The ABM domain-containing protein from Actinomycetota poses a problem of mixed chemistry. Its largely helical site intersperses acidic and other polar side chains with leucine, methionine and proline, so a binder must cover greasy patches without stranding charges away from water.

Target: MADERPNTLPPLDEKGFPYDTNWVSILQFFVKESDQAEFERDMESMYELAKKQPGYIWAHYGRSMIDGRWFVISEWESYDEMKAWEHEPTHDQLGDAWKPHYDHSRDMQNRKLIPWYRPDKPRKAWTK

Starting antibody Fv: VH: EVQLVESGPGLVQPSQSLSITCTVSGFSLTDSRIHWVRQSPGKGLEWLGVINIDGYTYYNAAFISRLSITKDNSKSQVFFKMNSLQPNDTAVYYCDRINYSDPSYDYWGQGTLVTVSA VL: DVLMTQSPLSLPVSLGDQASISCRSSQTLLPFPLLHGLEWYLQKPGQSPKLLIYKVSNRAYGVPDRFSGSGSGTDFTLKISRVEAEDLGVYYCFQSQQYPATFGGGTKLEIK

Here is the predicted structure of the unmutated complex.
Amino acid sequence: MADERPNTLPPLDEKGFPYDTNWVSILQFFVKESDQAEFERDMESMYELAKKQPGYIWAHYGRSMIDGRWFVISEWESYDEMKAWEHEPTHDQLGDAWKPHYDHSRDMQNRKLIPWYRPDKPRKAWTK
Amino acid sequence: EVQLVESGPGLVQPSQSLSITCTVSGFSLTDSRIHWVRQSPGKGLEWLGVINIDGYTYYNAAFISRLSITKDNSKSQVFFKMNSLQPNDTAVYYCDRINYSDPSYDYWGQGTLVTVSA
Amino acid sequence: DVLMTQSPLSLPVSLGDQASISCRSSQTLLPFPLLHGLEWYLQKPGQSPKLLIYKVSNRAYGVPDRFSGSGSGTDFTLKISRVEAEDLGVYYCFQSQQYPATFGGGTKLEIK
Repeated sequence: MADERPNTLPPLDEKGFPYDTNWVSILQFFVKESDQAEFERDMESMYELAKKQPGYIWAHYGRSMIDGRWFVISEWESYDEMKAWEHEPTHDQLGDAWKPHYDHSRDMQNRKLIPWYRPDKPRKAWTK
Repeated sequence: EVQLVESGPGLVQPSQSLSITCTVSGFSLTDSRIHWVRQSPGKGLEWLGVINIDGYTYYNAAFISRLSITKDNSKSQVFFKMNSLQPNDTAVYYCDRINYSDPSYDYWGQGTLVTVSA
Repeated sequence: DVLMTQSPLSLPVSLGDQASISCRSSQTLLPFPLLHGLEWYLQKPGQSPKLLIYKVSNRAYGVPDRFSGSGSGTDFTLKISRVEAEDLGVYYCFQSQQYPATFGGGTKLEIK
């Protein structure tokens, strides 16, 4: 489908974004090789919890074939729903439980949050 | 020594607000989450909400419209406020330090009885 | 919400008996080897609840080995191999992995 965004800047929301966008979270890290199996089981269960959260659209996780780092990628219908999942008590506490199992000797990038324009779900201001 | 002490009003009139202060010692609120639980004869133990290390709050949906939890790390205090109390809100209210990955963190306050007059 | 159903509601025993308390969840509880599971608490009269078991089967610090927990999915059990007087009180199961966290209704362990 062709890009149908308007030629003019849309109005900004209260967070300063021009769209009522979806949001993508990208998390990267290395896990100690001795801990991969336990970490994978926790990730499987966390994925099942994430699927039940308000605003969840999809998530994928896995290891890079290049260097073995983990990627966890998810898309959410709103910033607030993505942040609520980030602070969901099980998810929040799992971050603390996982810290000793990360391989901190390797360079890693923990999180990026990216607004995601959805032409099939335009903000109400755009539909006026 | 790890200690949590709830301080509340005891008696509350219907439709009024409840304010409870949890004063902690032996640990830092910058390193610990504080959960709130109440216990009543009619509904038993109910989890109400948590304030996380960074100050973000997560509430039980049944209470979210009338519950507010805040904290002051420098005073070692957590503040619990619940609006529009009714007689069935009569309960013992607890503040708790809980970390479910590490049971050595599990400490409950003694609780404070709050009675909402009929 | 995840409903936690305990049985029995009252469990009369003689000292030295084995006791078994059941807890059933309305939804499957997920395995978390590193974080959460099903917890058990004991509350004695006039006291706050005290953690006995975490992650389904792990005893908390200072809990005697006569306490054991087991189960998975929706069915969980607390066993006391030889009941002592200090074990009397109300036992609660608790799930903290699917918020709001929820408690069972309690099981009172009491002398016949």

Every structure and binding effect described here is computed, not measured. Binder residues carry HC or LC for the heavy or light chain, unprefixed residues belong to the target, and numbering is sequential along each chain. Each variant is built on the incumbent, the best design so far.

## Variant 1

HC N52 grazes target H87 and D92. Evaluate HC N52S: better binder, worse binder, or equivalent?

A better binder by prediction, and the new incumbent. The serine only brushes D92, but HC R33 adds packing and a hydrogen bond to that residue's backbone, and LC L34 reaches F39. The smaller side chain may let the arginine settle against D92.

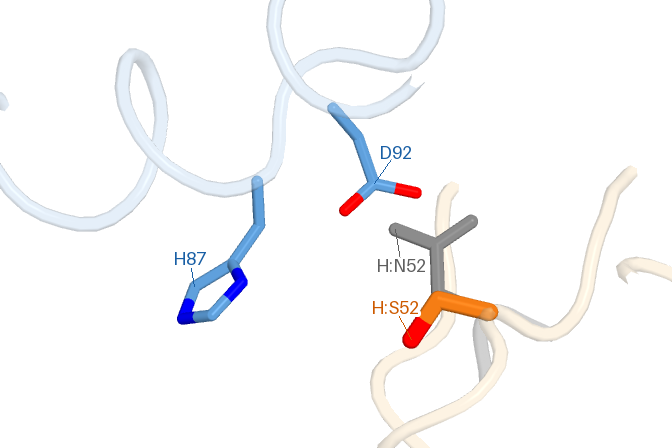
HC N52S near target H87 and D92, with the old side chain gray, the new one orange and target residues blue. Each close-up shows one of several predicted models, with close polar atoms joined by dashes; only those that persist from model to model count as bonds in the text.

## Variant 2

HC R33 forms salt bridges with D92 and D96, HC Y100 touches Q93, the LC S96 backbone bonds to T90, and LC Y99 contacts P89, T90 and Q93. Does HC R33Y/Y100S with LC S96D/Y99K retain less affinity than the incumbent?

No, predicted affinity is about the same, and the incumbent stays. HC Y33 hydrogen-bonds to both aspartates, HC S100 makes only glancing contact, and LC D96 and LC K99 bond to T90. New hydrogen bonds may offset the lost salt bridges and packing.

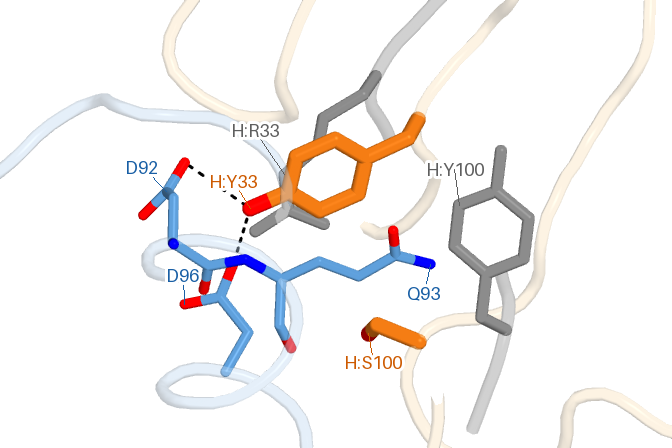
HC R33Y/Y100S with target D92, Q93 and D96.

## Variant 3

HC R33 pairs with the aspartates, HC Y56 rests on H87, LC P33 meets E38 and R41, and LC L34 contacts E38, F39, D42 and H101. Does HC R33W/Y56R with LC P33N/L34T make association less stable?

Yes, far less stable in the prediction, which yields no reliable pose. Losing salt bridges and nonpolar loop contacts together is a plausible cause, though no single swap can be blamed.

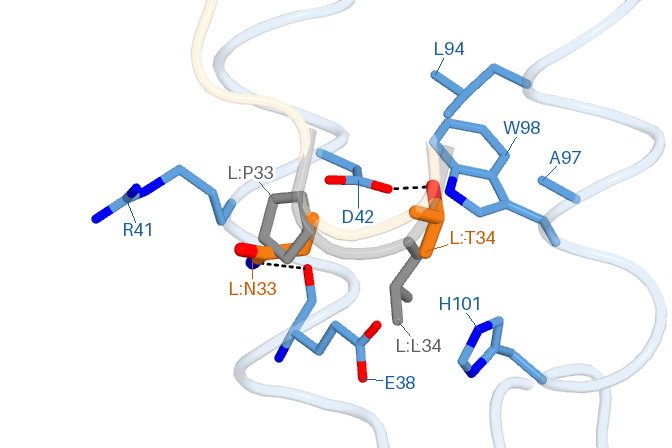
LC P33N/L34T with target residues including E38, R41, D42 and H101.

## Variant 4

HC Y56 touches H87, LC L34 lies against F39 and H101, LC S96 bonds to T90, and LC Y99 spans P89, T90 and Q93. Suppose someone swapped in HC Y56S with LC L34F/S96N/Y99V. Would that be an upgrade for binding?

No, a predicted downgrade. HC S56 hydrogen-bonds to H87, while LC F34 and LC N96 preserve the earlier contacts. LC V99, however, touches only E88 and P89, and its shorter reach may outweigh the gains.

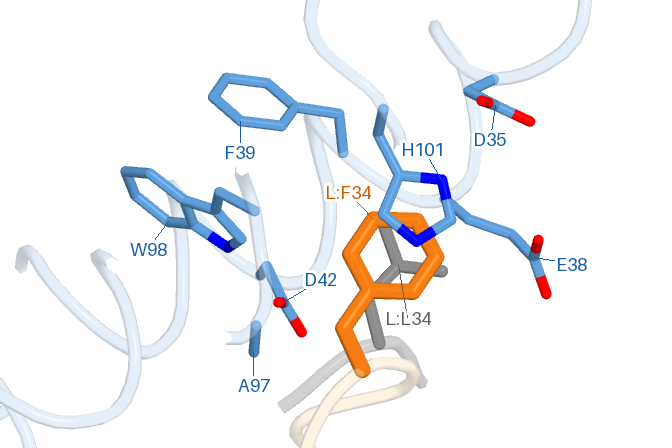
LC L34F among target E38, F39, D42, W98 and H101.

## Variant 5

HC S101 touches A97, while HC D54, HC I98 and HC P103 make no lasting target contact. Evaluate HC D54N/I98V/S101W/P103L: better, worse, or equivalent?

Predicted binding is better, and all four swaps carry forward. HC W101 lies against P100, HC N54 skims K99, and HC I53 now engages D96. HC V98 and HC L103 remain clear of the target. Ring packing against proline could help, as could shedding a negative charge near an acidic surface, but neither effect is isolated.

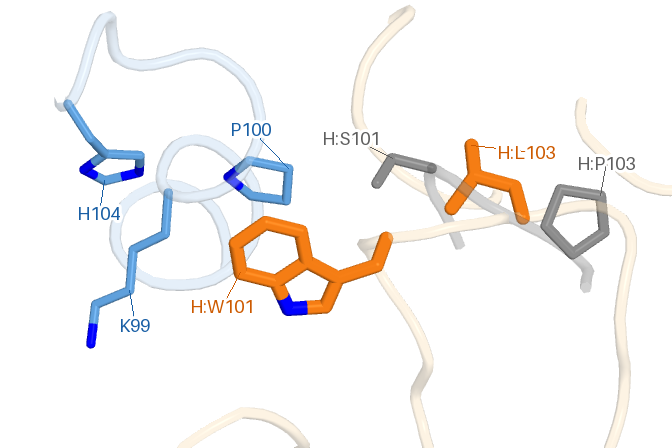
HC S101W/P103L near target K99, P100 and H104, with the old binder laid onto the new pose.

## Variant 6

HC Y58 hydrogen-bonds to D92 and the H87 backbone, LC L35 covers Q93 and L94, the LC Q97 backbone bonds to T90 and Q93, and LC Y99 covers P89 and Q93. Does HC Y58F with LC L35R/Q97H/Y99N retain less affinity?

Yes, far less is expected, and the binder cannot be placed with confidence. Phenylalanine lacks the bonding hydroxyl, arginine would bring charge beside L94, and asparagine removes a ring. Any of these might contribute.

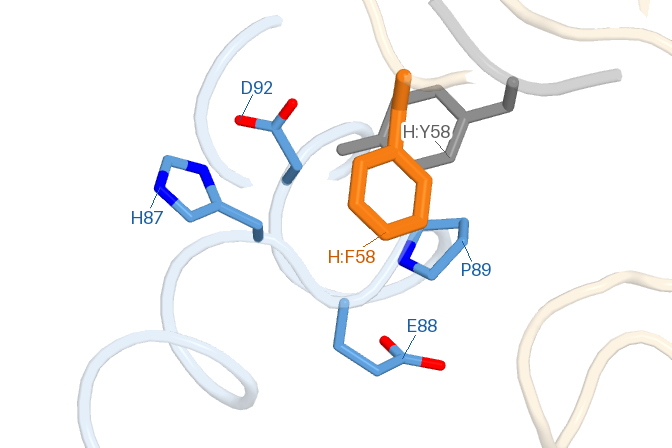
HC Y58F with target H87, E88, P89 and D92.

## Variant 7

LC S96 now bonds to Q93 through its own backbone. Does LC S96K make association less stable?

Yes, modelled association is less stable. The backbone bond survives, and HC Y56 and HC Y100 even gain hydrogen bonds, so the contacts do not explain the loss.

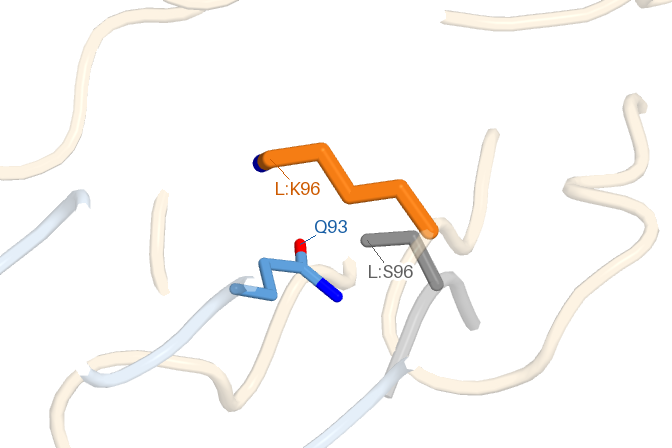
LC S96K beside target Q93.

## Variant 8

LC Y99 lies against P89 and Q93. Would swapping in LC Y99K alone be an upgrade?

No, a large predicted downgrade, with no dependable pose. Flexible lysine probably cannot replace the ring's flat packing surface here. The same swap appears without net loss in variant 2, so its cost seems to depend on the surrounding residues.

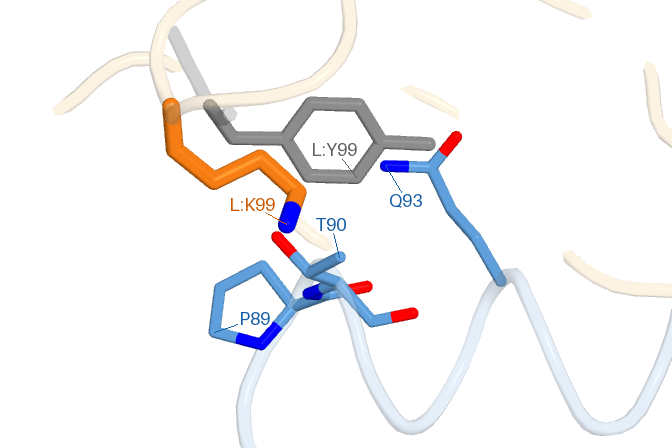
LC Y99K, laid onto the earlier design's pose, near target P89, T90 and Q93.

## Variant 9

Neither HC S104 nor LC H36 consistently touches the target. Evaluate HC S104Y with LC H36G: better, worse, or equivalent?

A better predicted binder, which becomes the incumbent. Neither new residue makes steady contact, but HC Y100 gains a hydrogen bond to Q93 and LC L30 settles on S45 and L49, while some contacts with D92 and D96 lapse. The benefit is probably indirect, through loop shape.

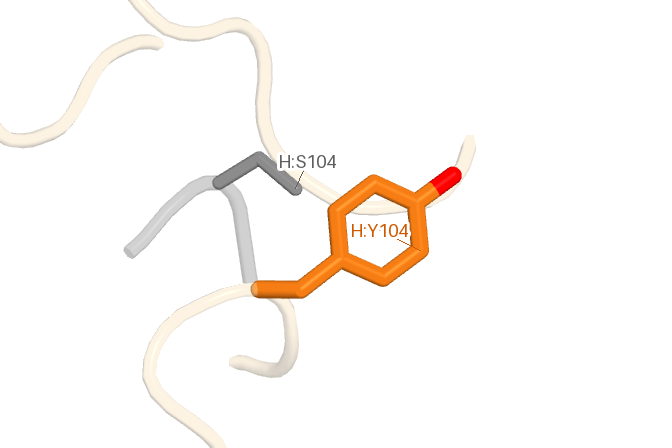
HC S104Y, with no target residue close enough to draw.

## Variant 10

HC Y58 bonds to the H87 backbone and covers P89 and D92. LC F32 touches D42, S45, M46, L49, T90 and L94. Does HC Y58N with LC F32L retain less affinity?

Yes, computed affinity falls sharply. HC N58 hardly reaches P89, and LC L32 loses L49, T90 and L94. Both replacements appear too small to fill the space the rings occupied, though their shares of the loss are unknown.

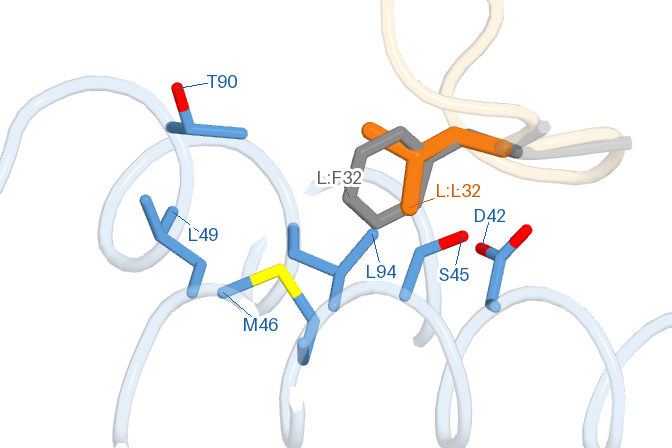
LC F32L with target D42, S45, M46, L49, T90 and L94.

## Variant 11

HC Y100 bonds to Q93 and leans on D96 and A97, while LC L34 nestles among E38, F39, D42, W98 and H101. Does HC Y100D with LC L34H destabilize association?

Yes, severely by prediction, and no trustworthy pose emerges. Aspartate may repel D96, and polar histidine may suit a partly aromatic niche less well than leucine.

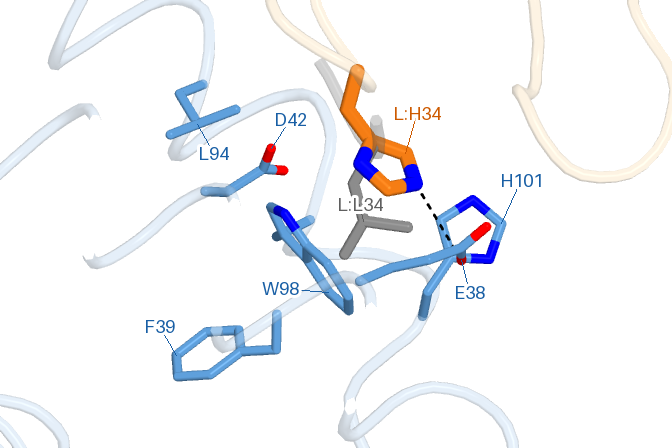
LC L34H among target E38, F39, D42, L94, W98 and H101.

## Variant 12

HC Y58 contacts H87, P89 and D92, and LC L30 covers S45 and L49. Suppose HC Y58L and LC L30T go in together. Is that an upgrade?

No, a steep predicted downgrade that leaves the pose uncertain. The first swap removes a ring and hydroxyl, and the second shrinks a nonpolar surface beside L49. Either could be responsible.

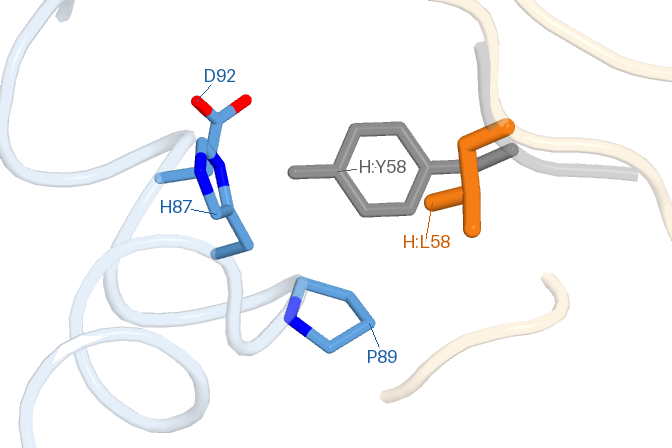
HC Y58L, laid onto the earlier design's pose, near target H87, P89 and D92.

## Variant 13

LC L35 rests against Q93, L94 and A97, and its backbone bonds to D42. Evaluate LC L35I: better, worse, or equivalent?

A far worse predicted binder, with no convincing placement. Isoleucine matches leucine in size and greasiness but branches nearer the backbone, which may disrupt a close fit or the loop's conformation.

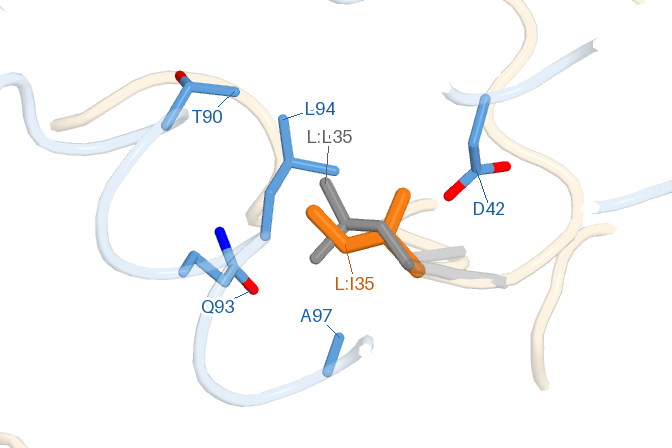
LC L35I with target D42, T90, Q93, L94 and A97.

## Variant 14

HC Y56 and HC Y58 engage H87, the latter also covering P89 and D92. LC S96 bonds to Q93, and LC Y99 covers P89 and Q93. Does HC Y56W/Y58R with LC S96L/Y99G retain less affinity?

Yes, much less in the model. HC W56 shifts to D92, HC R58 keeps only P89, and LC G99 scarcely meets the target, though LC L96 retains its backbone bond. Losing the tyrosines around H87 and P89 probably loosens this side of the interface.

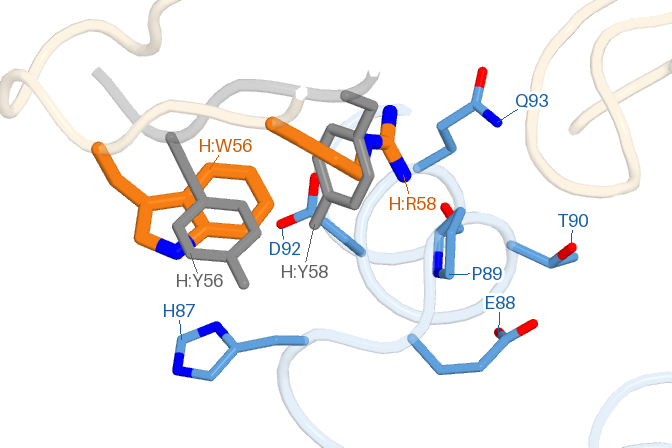
HC Y56W/Y58R with target residues including H87, P89 and D92.

## Variant 15

LC P33 sits against E38 and R41. Does LC P33F make association less stable?

Yes, predicted stability drops. Phenylalanine keeps those contacts and adds a backbone bond to D42, but HC W101 leaves K99 and P100. Proline's rigidity may help hold the binder in a favorable orientation.

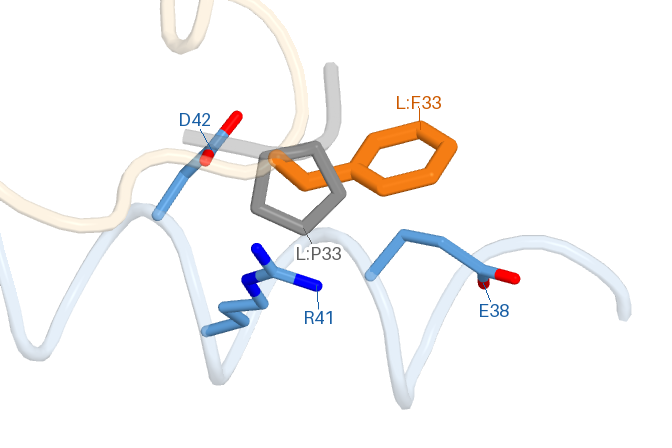
LC P33F with target E38, R41 and D42.

## What the target wants

Variant 9 is the best design overall, carrying HC N52S/D54N/I98V/S101W/P103L/S104Y and LC H36G. It is predicted to bind far better than the start, with moderate confidence in the modelled interface.

Final design: VH: EVQLVESGPGLVQPSQSLSITCTVSGFSLTDSRIHWVRQSPGKGLEWLGVISINGYTYYNAAFISRLSITKDNSKSQVFFKMNSLQPNDTAVYYCDRVNYWDLYYDYWGQGTLVTVSA VL: DVLMTQSPLSLPVSLGDQASISCRSSQTLLPFPLLGGLEWYLQKPGQSPKLLIYKVSNRAYGVPDRFSGSGSGTDFTLKISRVEAEDLGVYYCFQSQQYPATFGGGTKLEIK

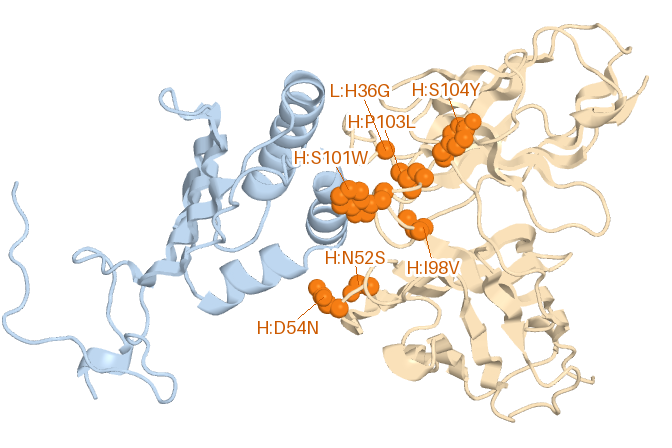
The final complex, with the target pale blue, the binder pale orange and side chains changed from the start as orange spheres.

The predictions favor a closely fitted, nonpolar CDR-L1 loop across the target's helices: LC L30 by L49, aromatic LC F32 between M46 and L94, rigid LC P33, LC L34 by F39 and W98, and specifically leucine at LC 35. They also favor tyrosines around H87 and P89, with direct evidence for LC Y99 and evidence only from combined swaps for HC Y56 and HC Y58.

Target D92 and D96 appear to want a positive charge or hydrogen-bond donor at HC 33. Nearby, the favored design places HC Y100 at Q93 and HC W101 against P100, with small serines at HC 52 and LC 96.

The predictions disfavor lone lysine swaps at LC 96 or LC 99, isoleucine at LC 35, phenylalanine at LC 33, and combinations that strip rings from around P89 or make the CDR-L1 leucines polar.